# Fitting a nanobody to a RelE/StbE family toxin

The target is an addiction module toxin of the RelE/StbE family: MSYKLVFTKSYEKKLLKFLRKNRNLVEKYEKTIYILEKNPFHPSLRLHKLSGKLRDFHSVSIDMSYRIVIDFIIEDEKIIPINIGSHDEIY

The starting binder is a nanobody (VHH): QLQLVESGGGLVQAGGSMRLSCAASGSIFVYLMGWHRQAPGKQRELVAAIQLGRINYDDSVKGRFTISRDNTKNTVYLQMNSLKVEDTAVYYCARWAFFDDTDIYWGQGTQVTVSS

In silico complex, binder last:
């Protein structure tokens, strides 16, 4: 089962800034997006619903330190990345 | 191994238009993708580059050429309008991560010839 990834201009700006600060993560990010598109429930992603002000969103992991905040729209089979960063930068 | 395959080149009259395509065998989404050209006896020069939403053009093509991409097809395009004889060159597609990166993947090139 695959989902359509929808990339916004706002997210692309955040992503470029993040990757420029974290050049070593380019390959990990690409692998994460590939897995996310193919199977968002893959165990390596550690998909989970967020709490508090982000309760309408989910998180998927790039690695132990960095994650992507997504709008996970199950009925439309769409995933909209919203933000990217470390735990402290996101929460 | 990443492969880049250019297509769409050929012969066109000055003032005409042409669209080049570059199909990648892998993902292009986060990478810097660009078009270079090399005229006979000249050095290869950058024409246009795109990374995510950021686009750069050489001054000689600004306003006439448009770079774009389709991430679902892993394809980069160069729309060339108002073509001039001096645009005649072999056009190469390239992928790298950042402008200062020396690890560049090149296509084999496609010939563009603009006749008067």
């Amino acid at each position: 089962m695959s989902y359509k990834l929808v990339f916004t201009k706002s997210y692309e700006k955040k992503l470029l800034k993040f990757l420029r600060k974290n050049r070593n993560l380019v390959e990990k990010y690409e692998k994460t997006i590939y897995i996310l598109e193919k199977n968002p429930f893959h165990p390596s992603l550690r998909l989970h619903k967020l709490s508090g002000k982000l309760r309408d969103f989910h998180s998927v992991s790039i690695d132990m330190s960095y994650r992507i905040v997504i709008d996970f729209i199950i009925e439309d089979e769409k995933i909209i990345p919203i933000n990217i960063g470390s735990h402290d930068e996101i929460y | 191994q990443l492969q880049l395959v250019e297509s769409g080149g050929g012969l066109v009259q000055a003032g005409g238009s042409m669209r080049l395509s570059c199909a990648a065998s892998g993902s292009i989404f986060v990478y810097l993708m660009g078009w270079h050209r090399q005229a006979p006896g000249k050095q290869r020069e950058l024409v246009a580059a795109i990374q995510l939403g950021r686009i750069n053009y050489d001054d000689s093509v600004k306003g006439r050429f448009t770079i774009s991409r389709d991430n679902t097809k892993n394809t980069v395009y160069l729309q060339m309008n108002s073509l001039k004889v001096e645009d005649t060159a072999v056009y190469y597609c390239a992928r790298w991560a950042f402008f200062d990166d020396t690890d560049i993947y090149w296509g084999q090139g496609t010939q563009v010839t603009v006749s008067s």

The site is a mostly helical surface where the target's hydrophobic F7, L15, L16, L19, V26 and Y29 lie among charged residues, including E12, R20, R23 and E30. All three binding loops of the nanobody, CDR1, CDR2 and CDR3, reach it. Numbering runs sequentially along each chain and follows no antibody scheme.

Every structure and change in binding here comes from a computational model, not from measurement. Each variant is built on, and compared with, the best design so far, called the working design.

## The three loops at the helical face

What does R54E, a charge reversal in CDR2, do?

Prediction: The variant ranks lower. Binder R54 lies against target L16, probably using the long hydrocarbon stretch of its side chain. The glutamate variant cannot be placed reliably on the target, so its contacts are unknown.

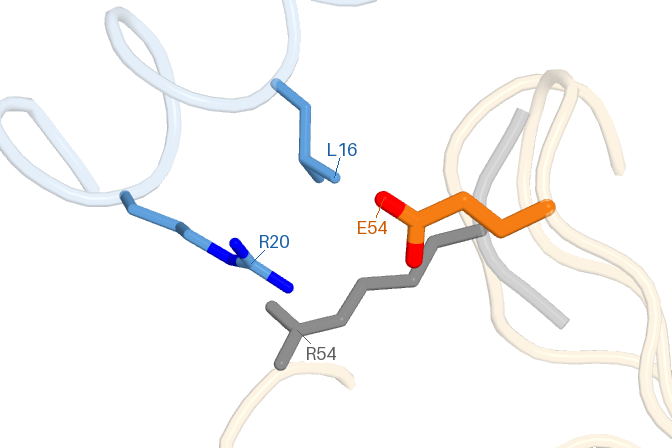
R54E with target L16 and R20, showing the old side chain in gray, the new one in orange and target residues in blue. Only one of the repeated predictions is pictured each time, with dashes for its possible hydrogen bonds; only those that persist from model to model count as bonds in the text.

How does F29S in CDR1 fare?

Prediction: Predicted affinity falls sharply. Binder F29 rests on target F7 and L15, and a small, polar serine probably cannot cover that greasy patch. No dependable pose emerges to confirm this.

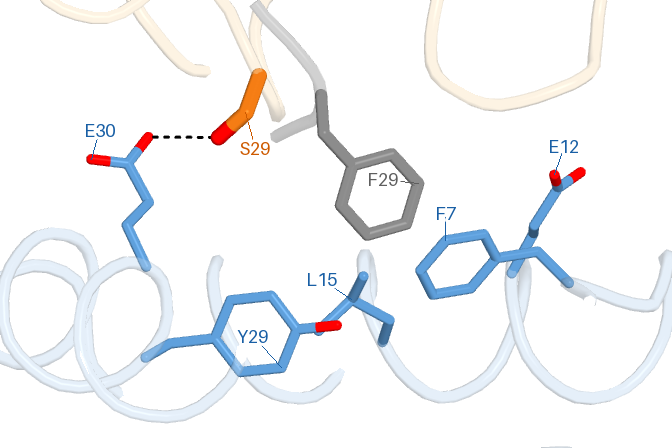
F29S with target F7, E12, L15, Y29 and E30.

What follows from A97K in CDR3?

Prediction: This variant comes out ahead and becomes the working design. Neither alanine nor lysine holds a steady target contact here, so the effect may be indirect. Nearby, binder F98 trades target R23 and V26 for L16, and binder F99 gains target R20.

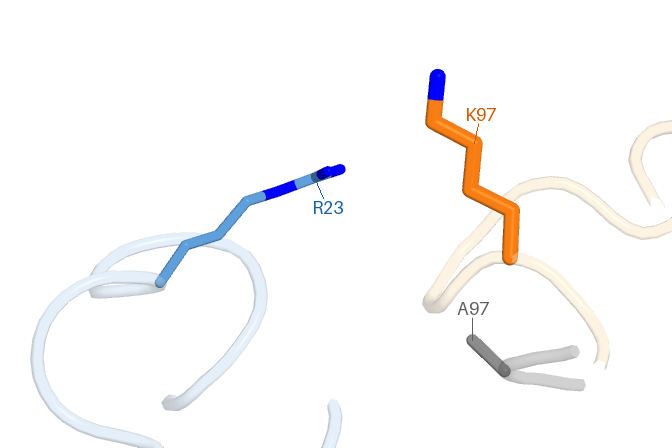
A97K near target R23, with the old binder laid onto the new pose.

With K97 in place, what does R54E do?

Prediction: It is predicted to bind far more weakly. In this working design, binder R54 forms a salt bridge with target E12. Glutamate instead lies against target K9 and puts a negative charge near E12, which probably repels it. Binder V30 also loses its backbone hydrogen bond to target E30.

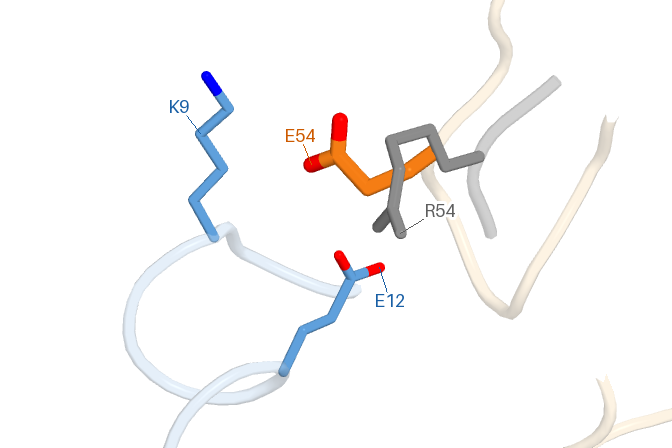
R54E with target K9 and E12.

What about R54E/W96S/T102D, which spans CDR2 and CDR3?

Prediction: Predicted affinity rises, and all three substitutions join the working design. The pose shifts, and position 54 exchanges its salt bridge with target E12 for one with target R20, while also touching L16. Binder F29 moves from target E30 to E12 and L15.

Positions 96 and 102 make no steady target contact before or after. They may help the nanobody sit where E54 finds a positive partner, but no single substitution can take the credit.

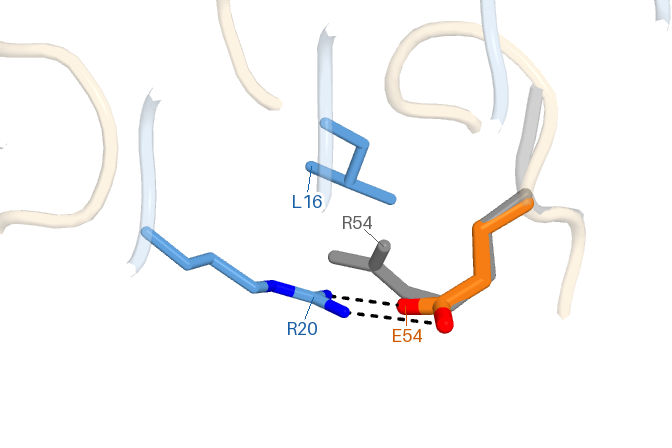
R54E with target L16 and R20, the old binder overlaid on the new pose.

How does G53R/E54T/K97V, in the same two loops, compare?

Prediction: It comes out behind. In a shifted pose, binder R53 forms a salt bridge with target E12 and a hydrogen bond to the backbone of target F7, while binder V97 meets target V26. However, threonine gives up the bridge from position 54 to target R20, and binder F29 and L52 both leave target L15. These losses may outweigh the gains.

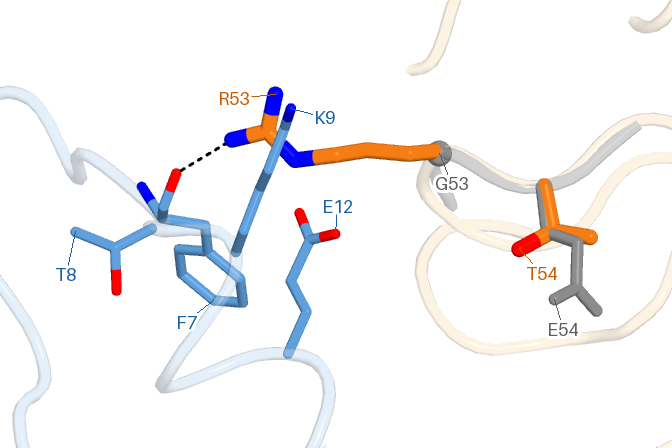
G53R/E54T with target F7, T8, K9 and E12, the old binder overlaid on the new pose.

## The hydrophobic patch and its charged rim

What happens when D100G removes a CDR3 side chain?

Prediction: The substitution is expected to reduce affinity. Binder D100 makes a salt bridge with target R23, which glycine only grazes. Binder F99 picks up contact with that arginine, apparently too little to replace the charge pair.

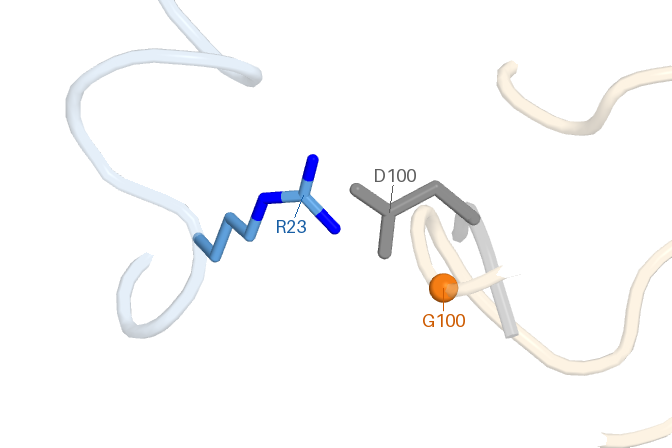
D100G beside target R23.

How does F29I, which keeps this CDR1 position hydrophobic, rank?

Prediction: It ranks far lower. Isoleucine still touches target F7 and L15 but no longer E12. Elsewhere, binder Q51 leaves target L16 and framework R69 loses its salt bridge to target E12, although binder N71 and T72 gain contacts. A branched side chain may seat the nanobody differently from a flat ring.

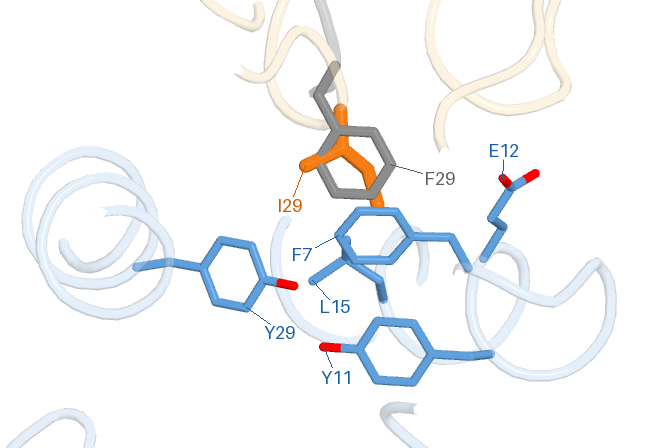
F29I with target F7, Y11, E12, L15 and Y29.

What does F29I/G53L/E54F do across CDR1 and CDR2?

Prediction: The variant falls far behind, with no reliable pose. It removes both the binder ring that covers target F7 and L15 and the glutamate that pairs with target R20. Either loss could matter, as could the added bulk at position 53.

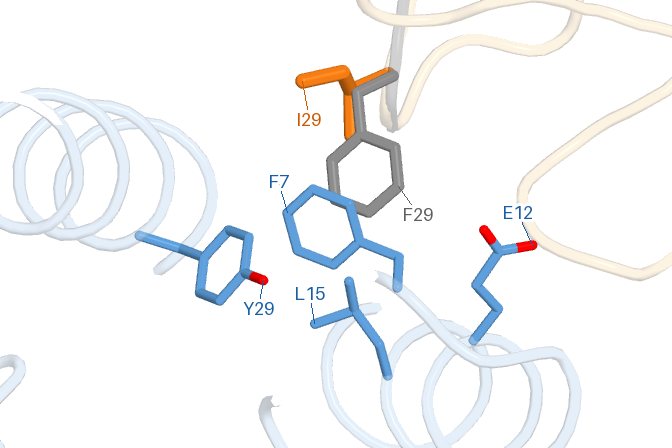
F29I with target F7, E12, L15 and Y29, the variant laid onto the earlier design's pose.

Where does G53S/F99T/D100E, in CDR2 and CDR3, land?

Prediction: It ranks about level, and the working design stays. Binder S53 gains hydrogen bonds to target E12. Binder T99 touches only target R23, where phenylalanine covers L16, L19, R20 and V26, and binder E100 does not keep the bridge to R23. The new hydrogen bonds may offset these losses.

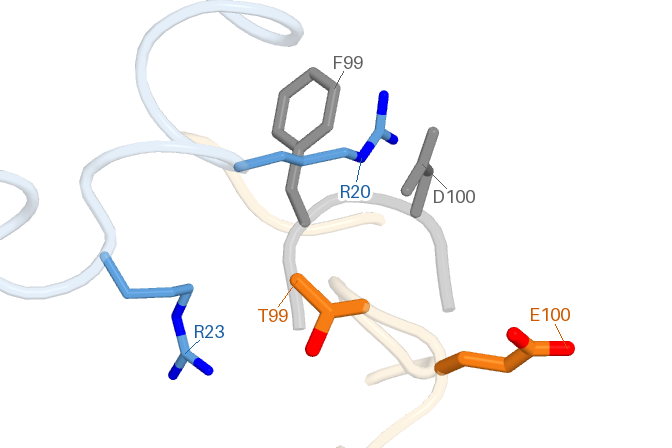
F99T/D100E with target R20 and R23, the old binder overlaid on the new pose.

What is the effect of D100N in CDR3?

Prediction: Predicted affinity falls. Asparagine is about the size of aspartate but neutral, and it merely brushes target R20 and R23. Together with D100G, this suggests that the salt bridge to R23 is what aspartate contributes.

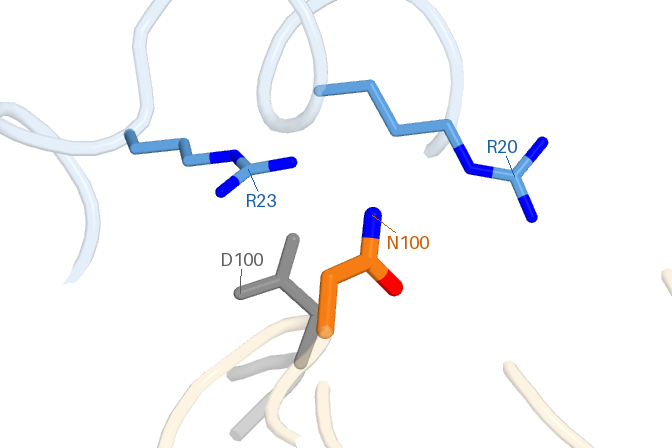
D100N with target R20 and R23.

What does V30Y do in CDR1?

Prediction: The variant is predicted to bind much more weakly. Binder V30 nestles among target L19, Y29 and E30. Tyrosine is probably too large for that space, though there is no trustworthy pose to show it.

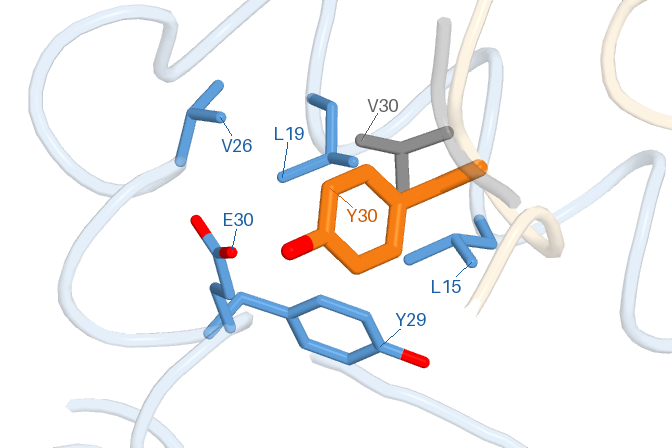
V30Y with target L15, L19, V26, Y29 and E30.

How does G53R in CDR2 fare alone?

Prediction: It ranks lower. Glycine only skims target E12, whereas arginine reaches target F7 and forms a salt bridge with target E37. The pose shifts, pulling binder F29 off target L15 and bringing binder E54 near the like-charged target E12. The new bridge seems to come at the expense of the surrounding fit.

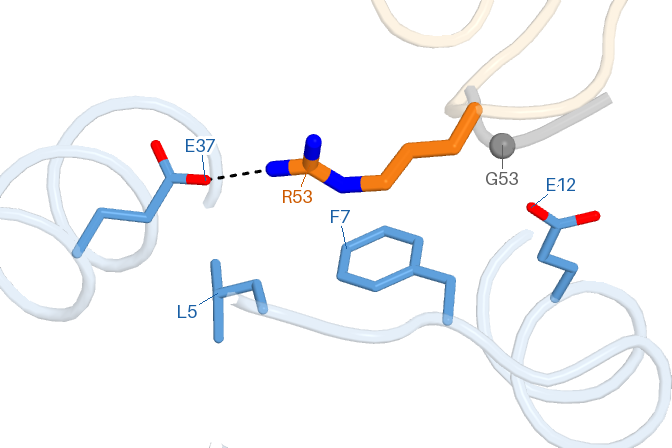
G53R with target L5, F7, E12 and E37, the old binder overlaid on the new pose.

## The CDR3 aromatics near target R20

What comes of adding a hydroxyl with F99Y?

Prediction: The variant is predicted to bind more tightly and becomes the working design. The contacts do not explain why. Binder F99 lies against target L16, L19, R20 and V26, whereas tyrosine makes only glancing contact with R20.

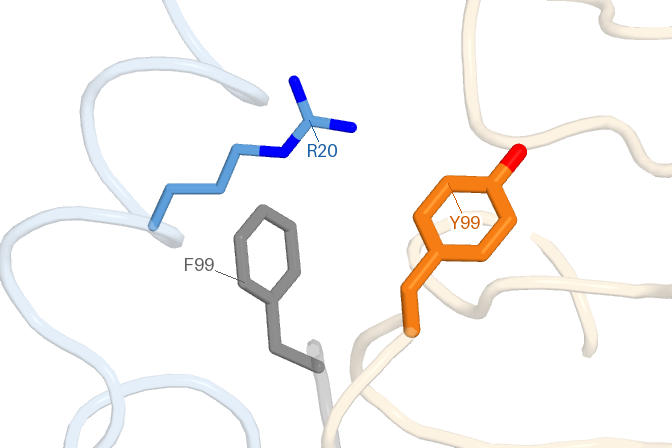
F99Y near target R20, with the old binder laid onto the new pose.

And F98E, one position earlier?

Prediction: Predicted affinity drops steeply. Binder F98 spans target L19, R20, R23 and V26. Glutamate keeps both arginines and forms a salt bridge with R20, but leaves L19 and V26. Covering those hydrophobic residues appears to be worth more than the added charge pair.

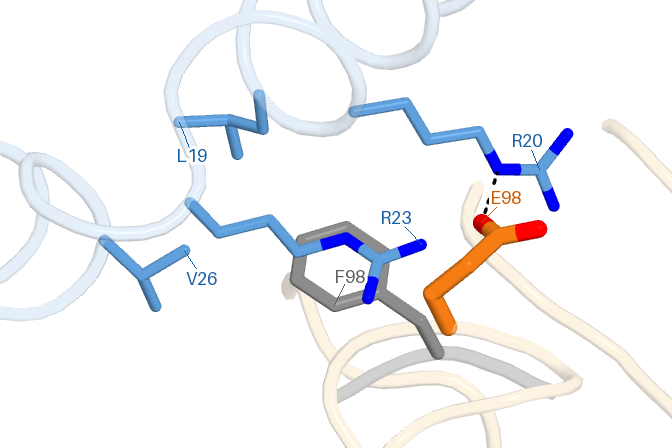
F98E with target L19, R20, R23 and V26.

What happens with Y31V/G53E/F98M, one substitution in each loop?

Prediction: It ranks far lower and has no dependable pose. Binder F98 loses its ring, as does Y31, which rests on target V26 and hydrogen bonds to target E30. A glutamate also replaces binder G53, whose backbone now bonds to the acidic target E12. Any of the three could contribute.

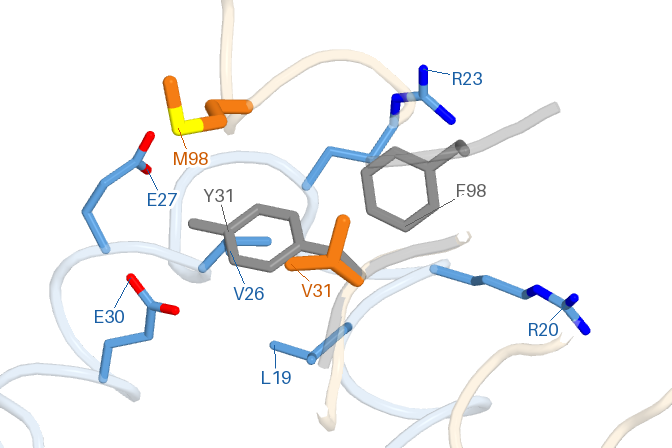
F98M/Y31V with target L19, R20, R23, V26, E27 and E30, the variant laid onto the earlier design's pose.

## CDR2 and the surface around target L16

What does E54Y change?

Prediction: The variant comes out behind. Tyrosine keeps contact with target L16 and adds target K13, but cannot make the salt bridge to target R20. In this pose, the charge seems more useful than extra packing.

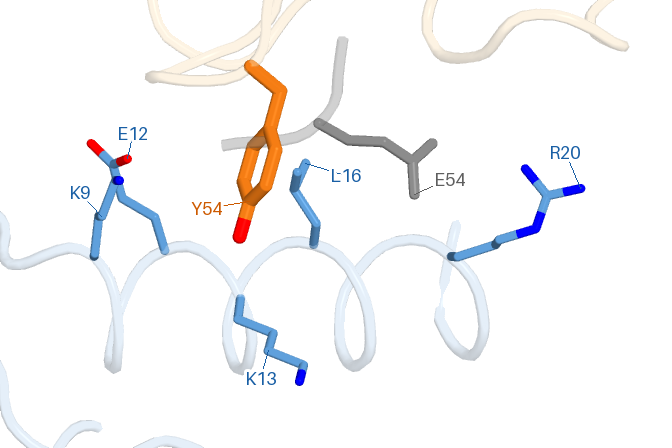
E54Y with target K9, E12, K13, L16 and R20.

How does F29M/L52N/K97M, spread over all three loops, compare?

Prediction: It is expected to reduce affinity greatly. Binder positions 29 and 52 both lose target L15. Binder K97, which in the working design now pairs with target E27, gives way to a methionine touching target L19 and V26. Binder V30 also moves from its usual niche to target E12, L15 and L16, so the cost cannot be assigned to one change.

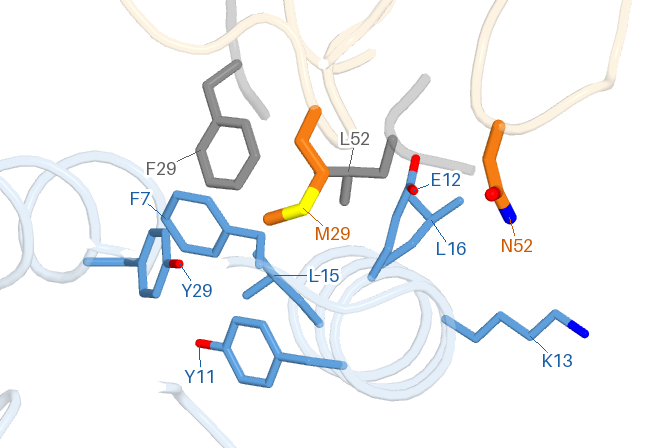
F29M/L52N with target F7, Y11, E12, K13, L15, L16 and Y29.

What does a positive charge from L52R do in CDR2?

Prediction: The variant ranks much lower. Binder L52 lies across target E12, L15 and L16. Arginine gains a salt bridge with E12 but loses L15. Binder F29 also leaves target L15, and binder V30 leaves target L19 and E30. As with F98E, a charge pair seems a poor trade for hydrophobic packing.

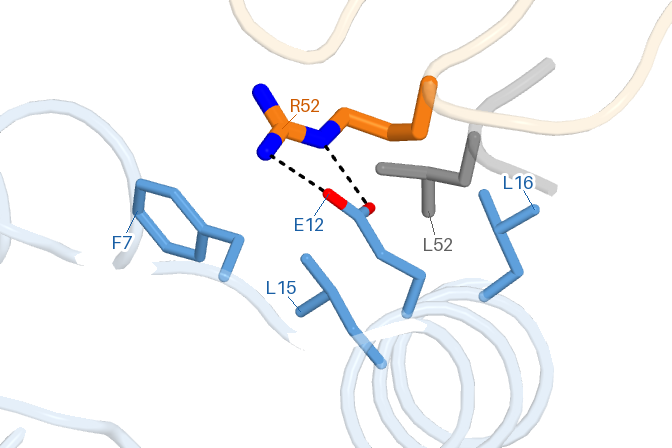
L52R with target F7, E12, L15 and L16.

## The whole interface

The best design carries R54E/W96S/A97K/F99Y/T102D. It ranks far higher than the start, and its interface is predicted with confidence.

Its sequence is: QLQLVESGGGLVQAGGSMRLSCAASGSIFVYLMGWHRQAPGKQRELVAAIQLGEINYDDSVKGRFTISRDNTKNTVYLQMNSLKVEDTAVYYCARSKFYDDDDIYWGQGTQVTVSS

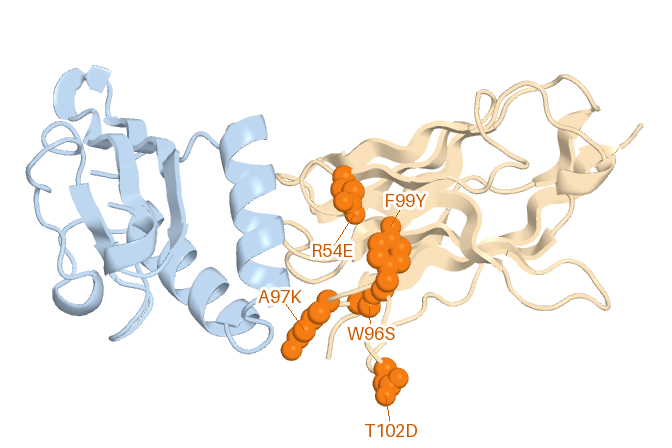
The final complex, with the target in pale blue, the binder in pale orange and side chains that differ from the start as orange spheres.

What does this target want from a binder?

The predictions favor a closely fitted hydrophobic center. On the binder, that means an aromatic F29 over target F7 and L15, a compact V30 against target L19 and Y29, L52 across target L15 and L16, and F98 over target L19 and V26. Binder Y31 adds packing and a hydrogen bond to target E30, though no variant tests it alone.

Around that center, the favored design matches charges: binder E54 with target R20, D100 with target R23, K97 with target E27, and framework R69 with target E12. Glutamate at 54 is favored only alongside S96 and D102, in a pose where it reaches R20. Tyrosine ranks above phenylalanine at binder position 99, for reasons the contacts leave open.

The predictions disfavor bulk at binder positions 30 and 53, loss of the rings at 29 and 98, a neutral residue at 100, and an acidic side chain close to target E12. They also weigh against gaining a salt bridge at the cost of the central hydrophobic contacts.